# Designing a minibinder for Rhodopirellula phosphoglycolate phosphatase

Target, phosphoglycolate phosphatase from Rhodopirellula sp.: MKTLLFDIDGTLLVTNDTGTRALKAVLMGDFGVKHPNMEVKFGGRTDRALLQELLLLNRIDATHANYVKFTAAYSAVLPRALGECGGLVLPGVTELLTRLGKRDDIRCLVMTGNLKATAREKLGYFRLLDYFDDIFGGDFDADRRHLARRTALFLRGIHGDQEGDGTVVIGDTPADIVCGLEINASVMGVCTGNFDRETLEQAGAHFVQQDLSDVDTVYDWLTQ

Starting minibinder: MRRRRSFRSSSSSSSSPSEKKFFKLLYKVLQELLERLENSDDEKDQKIAEEIKTVLEAAESNDDVFLMLFFELLDEMDPELEAYFMRLMRRHAR

The two are predicted to dock like this:
Amino acid sequence: MKTLLFDIDGTLLVTNDTGTRALKAVLMGDFGVKHPNMEVKFGGRTDRALLQELLLLNRIDATHANYVKFTAAYSAVLPRALGECGGLVLPGVTELLTRLGKRDDIRCLVMTGNLKATAREKLGYFRLLDYFDDIFGGDFDADRRHLARRTALFLRGIHGDQEGDGTVVIGDTPADIVCGLEINASVMGVCTGNFDRETLEQAGAHFVQQDLSDVDTVYDWLTQ
Amino acid sequence: MRRRRSFRSSSSSSSSPSEKKFFKLLYKVLQELLERLENSDDEKDQKIAEEIKTVLEAAESNDDVFLMLFFELLDEMDPELEAYFMRLMRRHAR
Repeated sequence: MKTLLFDIDGTLLVTNDTGTRALKAVLMGDFGVKHPNMEVKFGGRTDRALLQELLLLNRIDATHANYVKFTAAYSAVLPRALGECGGLVLPGVTELLTRLGKRDDIRCLVMTGNLKATAREKLGYFRLLDYFDDIFGGDFDADRRHLARRTALFLRGIHGDQEGDGTVVIGDTPADIVCGLEINASVMGVCTGNFDRETLEQAGAHFVQQDLSDVDTVYDWLTQ
Repeated sequence: MRRRRSFRSSSSSSSSPSEKKFFKLLYKVLQELLERLENSDDEKDQKIAEEIKTVLEAAESNDDVFLMLFFELLDEMDPELEAYFMRLMRRHAR
């Protein structure tokens, strides 16, 4: 069994600042913040780390209770924000996932910094959810490398993955590349986010494409 | 079209049933490892045992602190201890 771990934003799809809109709405509506401070680094983060930082930046104690309140409200608001902001499925994604889905020896999963619930909402909105057997979200892990290690442990511990089973990470950021290398995965980079080929190659990507539109070439590399 | 695996998600919960199963597995494995290391004469094993106690205390209250401390603990394990940990994981998952 070969496992493919896909990121979402900048890899499968793009949204037009949906997360920022939703998070602002929650800070204003559920936490009473008049002028939300959104000065955080979004890239390469888990939502666990990002949401905790946003609470502190807006003078809200980063307690467990406040984190749970924030994540619940964010997940509840996200579908409306998706409808307002929109986005698109990136080139080649649907055709690639359709072909991979015909394989009995390939497991397609999501590994993302998004909360599991918001990942489900994004994938559902763009009609991609049914291509994936499971989602490993950034609900718990402040360090994205810990998310990758948790995913690898889950695959070995719960799914019974064996030594010699291949794992591939597909993402658009240096953080995705580093996370894949951390778990000894083969790593594919795509330039559909904010990073070019040179940057992804310098981070250690084994294979880089401008996008997923050359489905034959991508499929062959992922399934070798 | 490939059939989707039995995958449940809670719209209101921070963890799914399969994630809860995984955290229970980690807890059981850490308890067994602690029991072995507490009985060791090795000073390094005793240090790891004390860290496991701290990790298990976090597991009772906060999943995100638990995972942070858990991975710090794994980073301190030598390869032999980590290999033993992984054997316990596979045994308890069966």

Nothing here was measured: all structures and effects on binding are computational predictions.

## Helix 4 and the target's L153

M89F: predicted binding improves greatly over the starting design. In binder helix 4, methionine only grazes the target's L153 and G157, whereas phenylalanine lies against both and reaches R156. A broad ring probably suits the flat surface that glycine leaves on a helix, though the pose also shifts and rearranges polar contacts elsewhere. This becomes the running best.

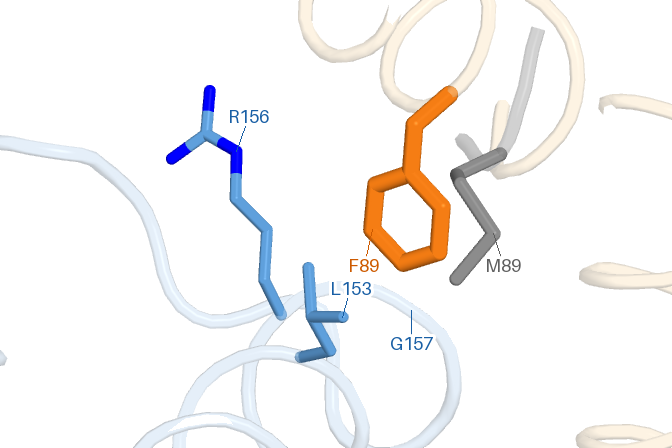
M89F beside L153, R156 and G157, with the old side chain gray, the new one orange and target residues blue. Each close-up shows one of several predicted models, with close polar atoms joined by dashes; a bond that most other predictions lack is treated as absent in the text.

## Helix 3 and the N-terminal loop

F7D/L37I/F71S/E72K appears inconsequential for predicted binding and is not kept. In helix 3, F71 gives up the target's H146, R149, R150 and L153, and the serine hydrogen-bonds to D141 in a shifted pose. Binder positions 7 and 72 lose their contacts, and 37 has none either way. Gains and losses may cancel.

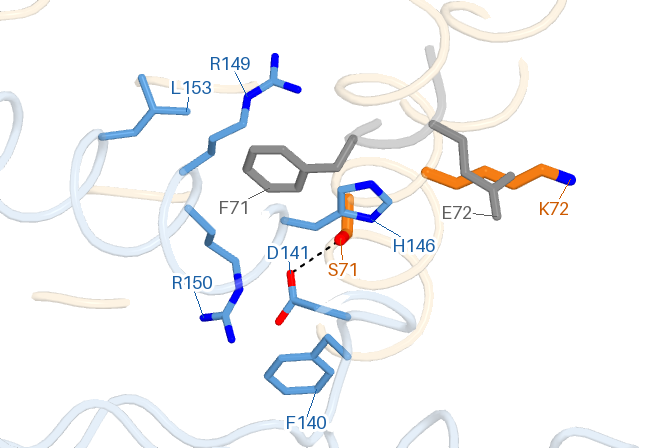
F71S and E72K with the target's F140, D141, H146, R149, R150 and L153.

Under the M1D/R4M/S6P/M68Q variant, interaction with the target is predicted to be unaffected. The N-terminal replacements make no lasting contact, and glutamine 68 merely brushes the target's R48, much as methionine brushed R48 and F140. The running best stands.

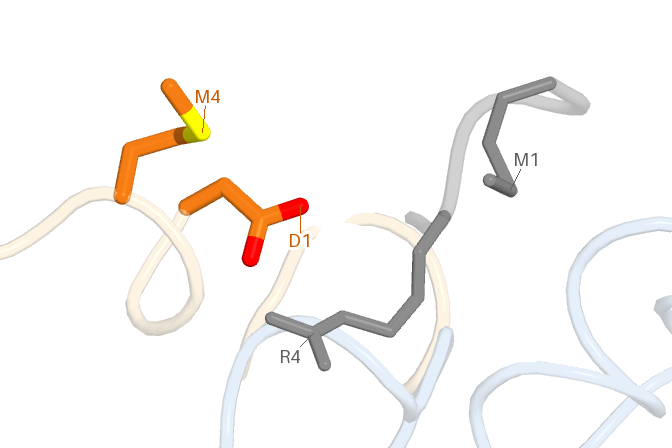
R4M and M1D, with the old binder laid onto the new pose and no target residue close enough to draw.

M68I/F71S: computed binding improves over the running best. Isoleucine settles against the target's R48 and F140, which methionine hardly reached. S71 again hydrogen-bonds to D141, and its backbone now bonds to H146. The pose shifts, bringing the binder's F85 onto L153. Since F71S came earlier without a gain, the branched isoleucine may make the difference, but neither replacement is tested alone. Both are carried forward.

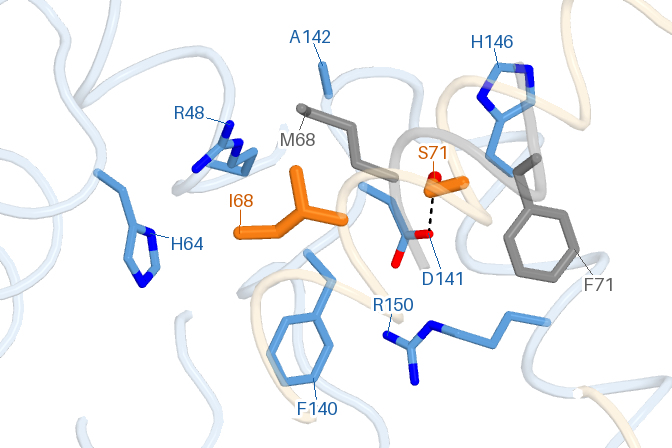
F71S and M68I among the target's R48, H64, F140, D141, H146 and R150.

I68L/L74W appears detrimental to predicted binding and is dropped. Leucine keeps the target's R48 and F140 and adds H64 and Y67, while tryptophan trades H146 for R150 and L153, retaining R149. As the binder shifts, its F70 leaves L153 and S71 loses the backbone bond to H146. The bulky indole may unseat helix 3, though the leucine could also be responsible.

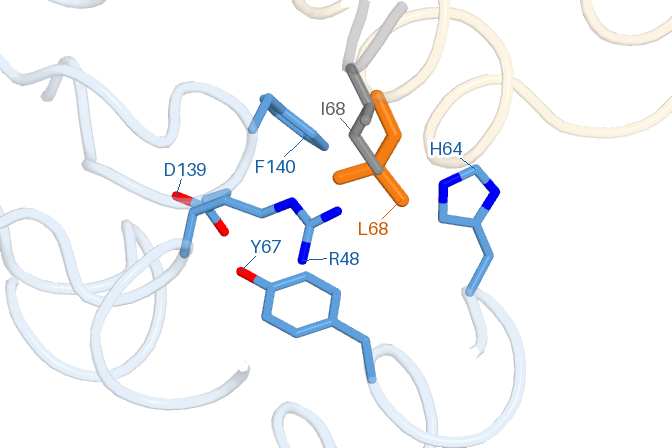
I68L near the target's R48, H64, Y67 and F140.

## Around the target's F140, H146 and R149

Under the S15Y/F23M/D75E/E82D variant, interaction with the target is predicted to be favoured, making it the running best. In the binder's loop, tyrosine 15 reaches the target's F140, where serine had no stable contact. The longer E75 adds a hydrogen bond to H146, though it remains near the like-charged D143. D82 preserves the salt bridge to R149, and position 23 stays off the interface. The aromatic contact and hydrogen bond are plausible contributors, but cannot be separated from the other replacements or the accompanying shift in pose.

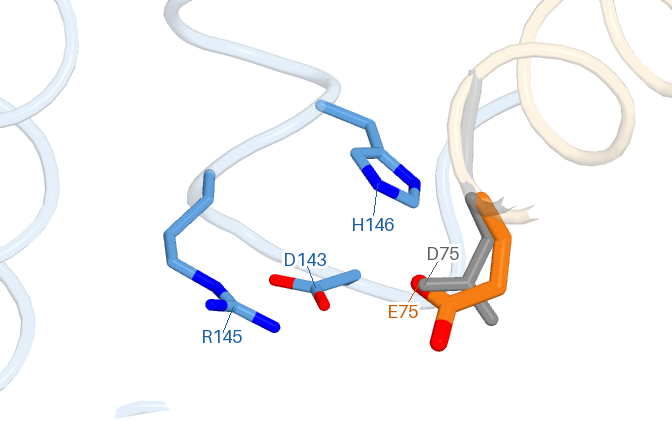
D75E beside the target's D143, R145 and H146.

## Along the target helix from H146 to G157

L74Q/A93L: modelled binding holds steady versus the running best. Glutamine keeps the target's H146 but lets go of R149, while leucine, near the binder's C-terminus, covers R156 and G157, where alanine only skimmed G157. These changes may offset each other, and neither is kept.

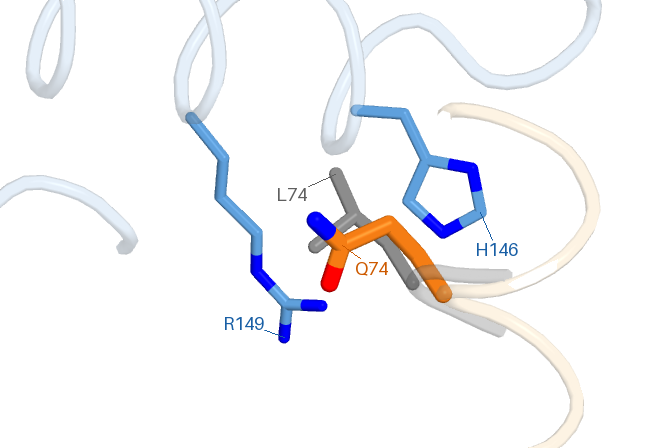
L74Q with the target's H146 and R149.

F89Y appears inconsequential for predicted binding, so phenylalanine stays. Tyrosine still rests on the target's L153 and G157, gaining a hydrogen bond to the L153 backbone but losing R156. The shared ring seems to be what matters, with no net benefit from the hydroxyl.

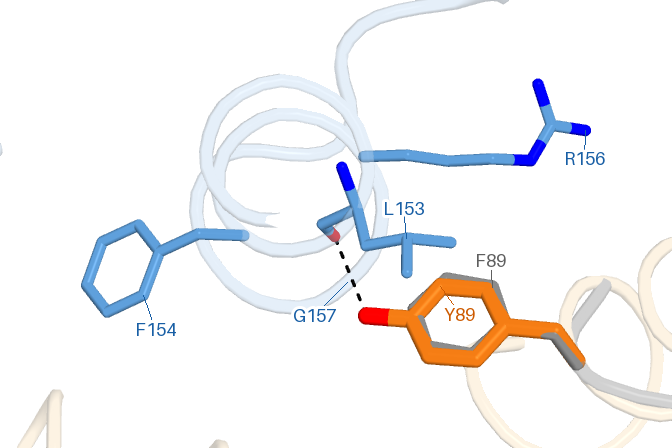
F89Y against the target's L153, F154, R156 and G157.

Under the S11M/S71Y/E75N/D82Q variant, interaction with the target is predicted to be strongly disfavoured, and the design is discarded. Tyrosine 71 moves onto the target's F140 and R150, giving up the hydrogen bonds to D141 and H146. Neutral Q82 forfeits the R149 salt bridge. N75 keeps its bond to H146, and M11 finds R120. In the shifted pose, the binder's F22, F70 and L74 lose R150, L153 and H146, respectively. The lost polar anchors are likely causes; bulk at 71 is not a complete explanation, since earlier designs accommodate phenylalanine there.

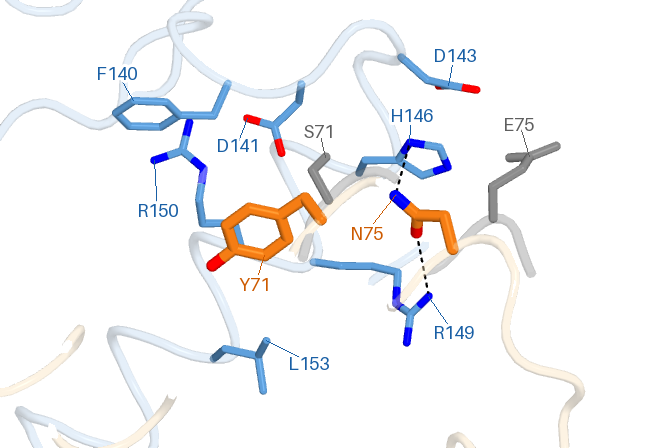
S71Y and E75N among the target's F140, D141, D143, H146, R149, R150 and L153.

F70Y: predicted binding holds steady versus the running best, which is retained. Phenylalanine sits against the target's L153, whereas the more polar tyrosine only glances off L153 and R149. The binder's F85 also leaves L153 as the pose moves, while S71 gains a hydrogen bond to H146 that may compensate.

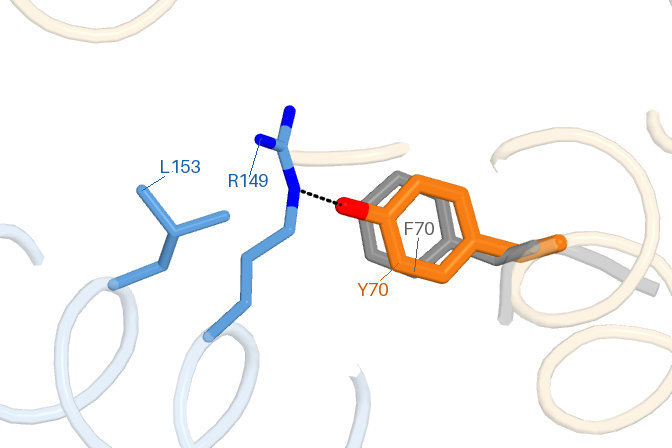
F70Y near the target's R149 and L153.

S16T/E51I/L67M/E75Q appears inconsequential for computed binding and is set aside. Binder positions 16 and 51 remain out of contact, and methionine 67 adds the target's R150 to leucine's contact with F140. Q75 removes the like-charge pairing with D143 but also loses the hydrogen bond to H146, possibly an even trade.

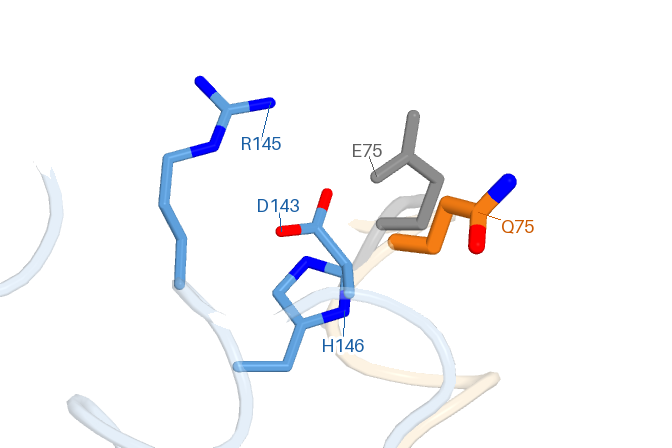
E75Q beside the target's D143, R145 and H146.

Under the K20H/R90N variant, interaction with the target is expected to be unaffected, and the running best stays. Position 20 has no partner before or after. Asparagine 90 replaces a like-charge approach to the target's R156 with a hydrogen bond. That looks attractive, but may be worth little if water already screens the charges.

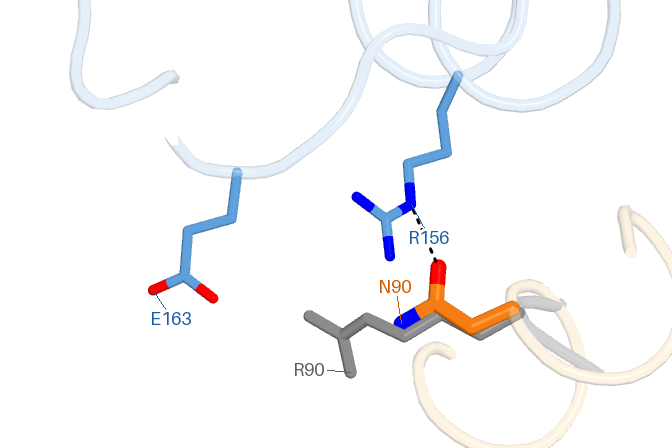
R90N with the target's R156 and E163.

L25Q/F89M: predicted binding deteriorates versus the running best, and neither replacement is kept. Methionine 89 retains the target's L153 but loses R156 and G157. In helix 1, glutamine 25 still touches G157, as leucine did, and adds a hydrogen bond to its backbone. Given the large gain from M89F alone, losing the ring is the likelier cause.

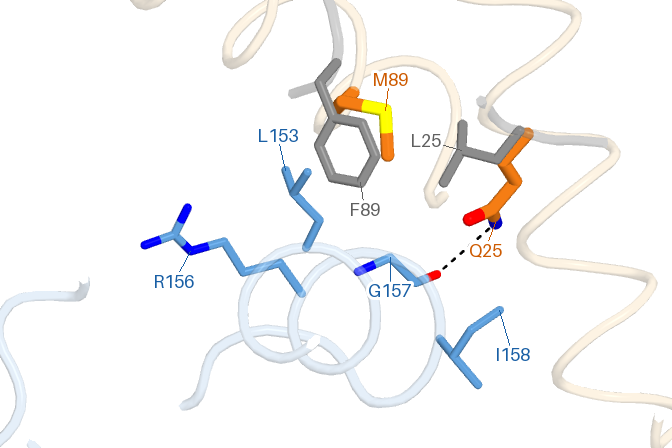
F89M and L25Q around the target's L153, R156, G157 and I158.

## Helices 1 and 3 at the flanks of the site

S10D/S18K/E19D/L33F appears inconsequential for predicted binding and is not adopted. Lysine 18 reaches the target's I158 and H159, leaving serine's partner F154. The shorter D19 keeps the K116 salt bridge while avoiding the like-charged D134. Position 10 loses a faint contact, and 33 has none. The binder seems to tolerate these exchanges without profiting from them.

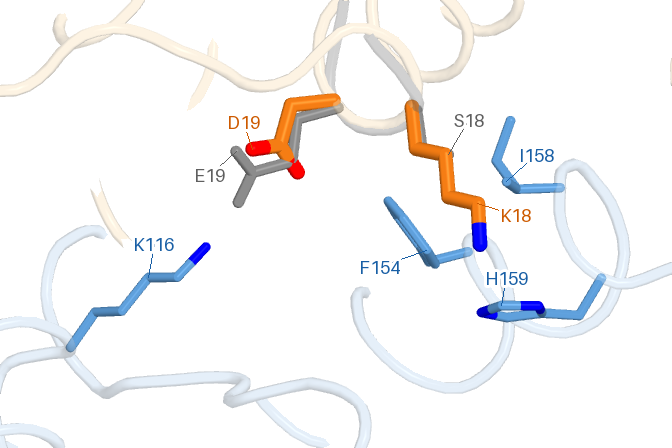
S18K and E19D with the target's K116, F154, I158 and H159.

Under the L67Q/E75W variant, interaction with the target is predicted to be unaffected, so the running best stands. Glutamine 67 stays against the target's F140. Tryptophan spreads across R145, H146, R149 and E182 and still hydrogen-bonds to H146. However, the pose shifts and the binder's S71 and L74 lose their contacts with H146, which may cancel the benefit of the wider footprint.

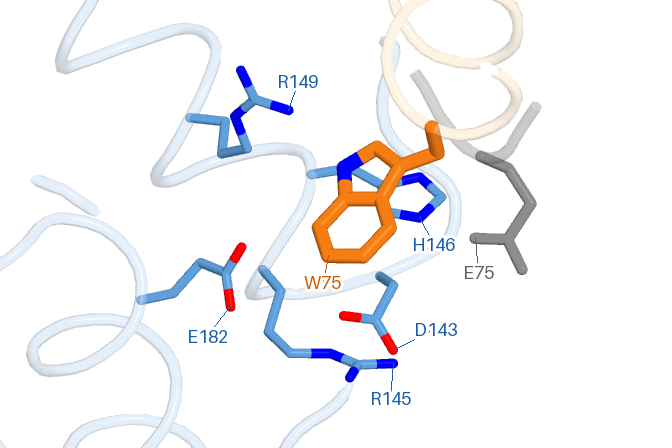
E75W among the target's D143, R145, H146, R149 and E182.

## What the target wants

The best design overall carries S15Y/F23M/M68I/F71S/D75E/E82D/M89F. It is predicted to bind far better than the start, with a confidently modelled interface.

Final sequence: MRRRRSFRSSSSSSYSPSEKKFMKLLYKVLQELLERLENSDDEKDQKIAEEIKTVLEAAESNDDVFLILFSELLEEMDPELDAYFMRLFRRHAR

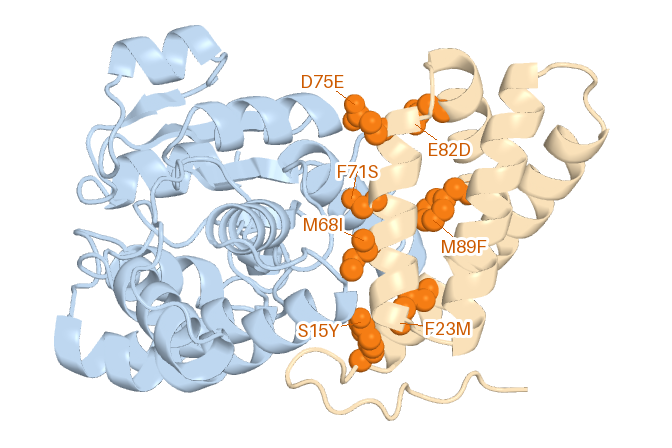
The whole final complex, with the target pale blue, the binder pale orange and side chains that differ from the start as orange spheres.

Most clearly, the predictions favour an aromatic ring at binder position 89, phenylalanine or tyrosine, over the target's L153 and G157. The binder's F22, L25, F70, F85 and M86 extend the nonpolar cover along that target helix. Around the target's F140, the favoured combination is an aromatic Y15 and a branched I68, with some latitude at binder position 67.

On the polar side, the predictions favour a small hydrogen-bonding residue at 71 for the target's D141 and an acid at 82 for R149, although both inferences come from combined replacements. An acid at 19 pairs with the target's K116. Position 75 stays against H146 but need not be charged.

The predictions argue against methionine at 89, against L68 together with W74, and against combining tyrosine at 71 with a neutral residue at 82. Extra contacts or relief of like charges do not reliably improve predicted binding, so a replacement is best judged by what the rest of the interface keeps.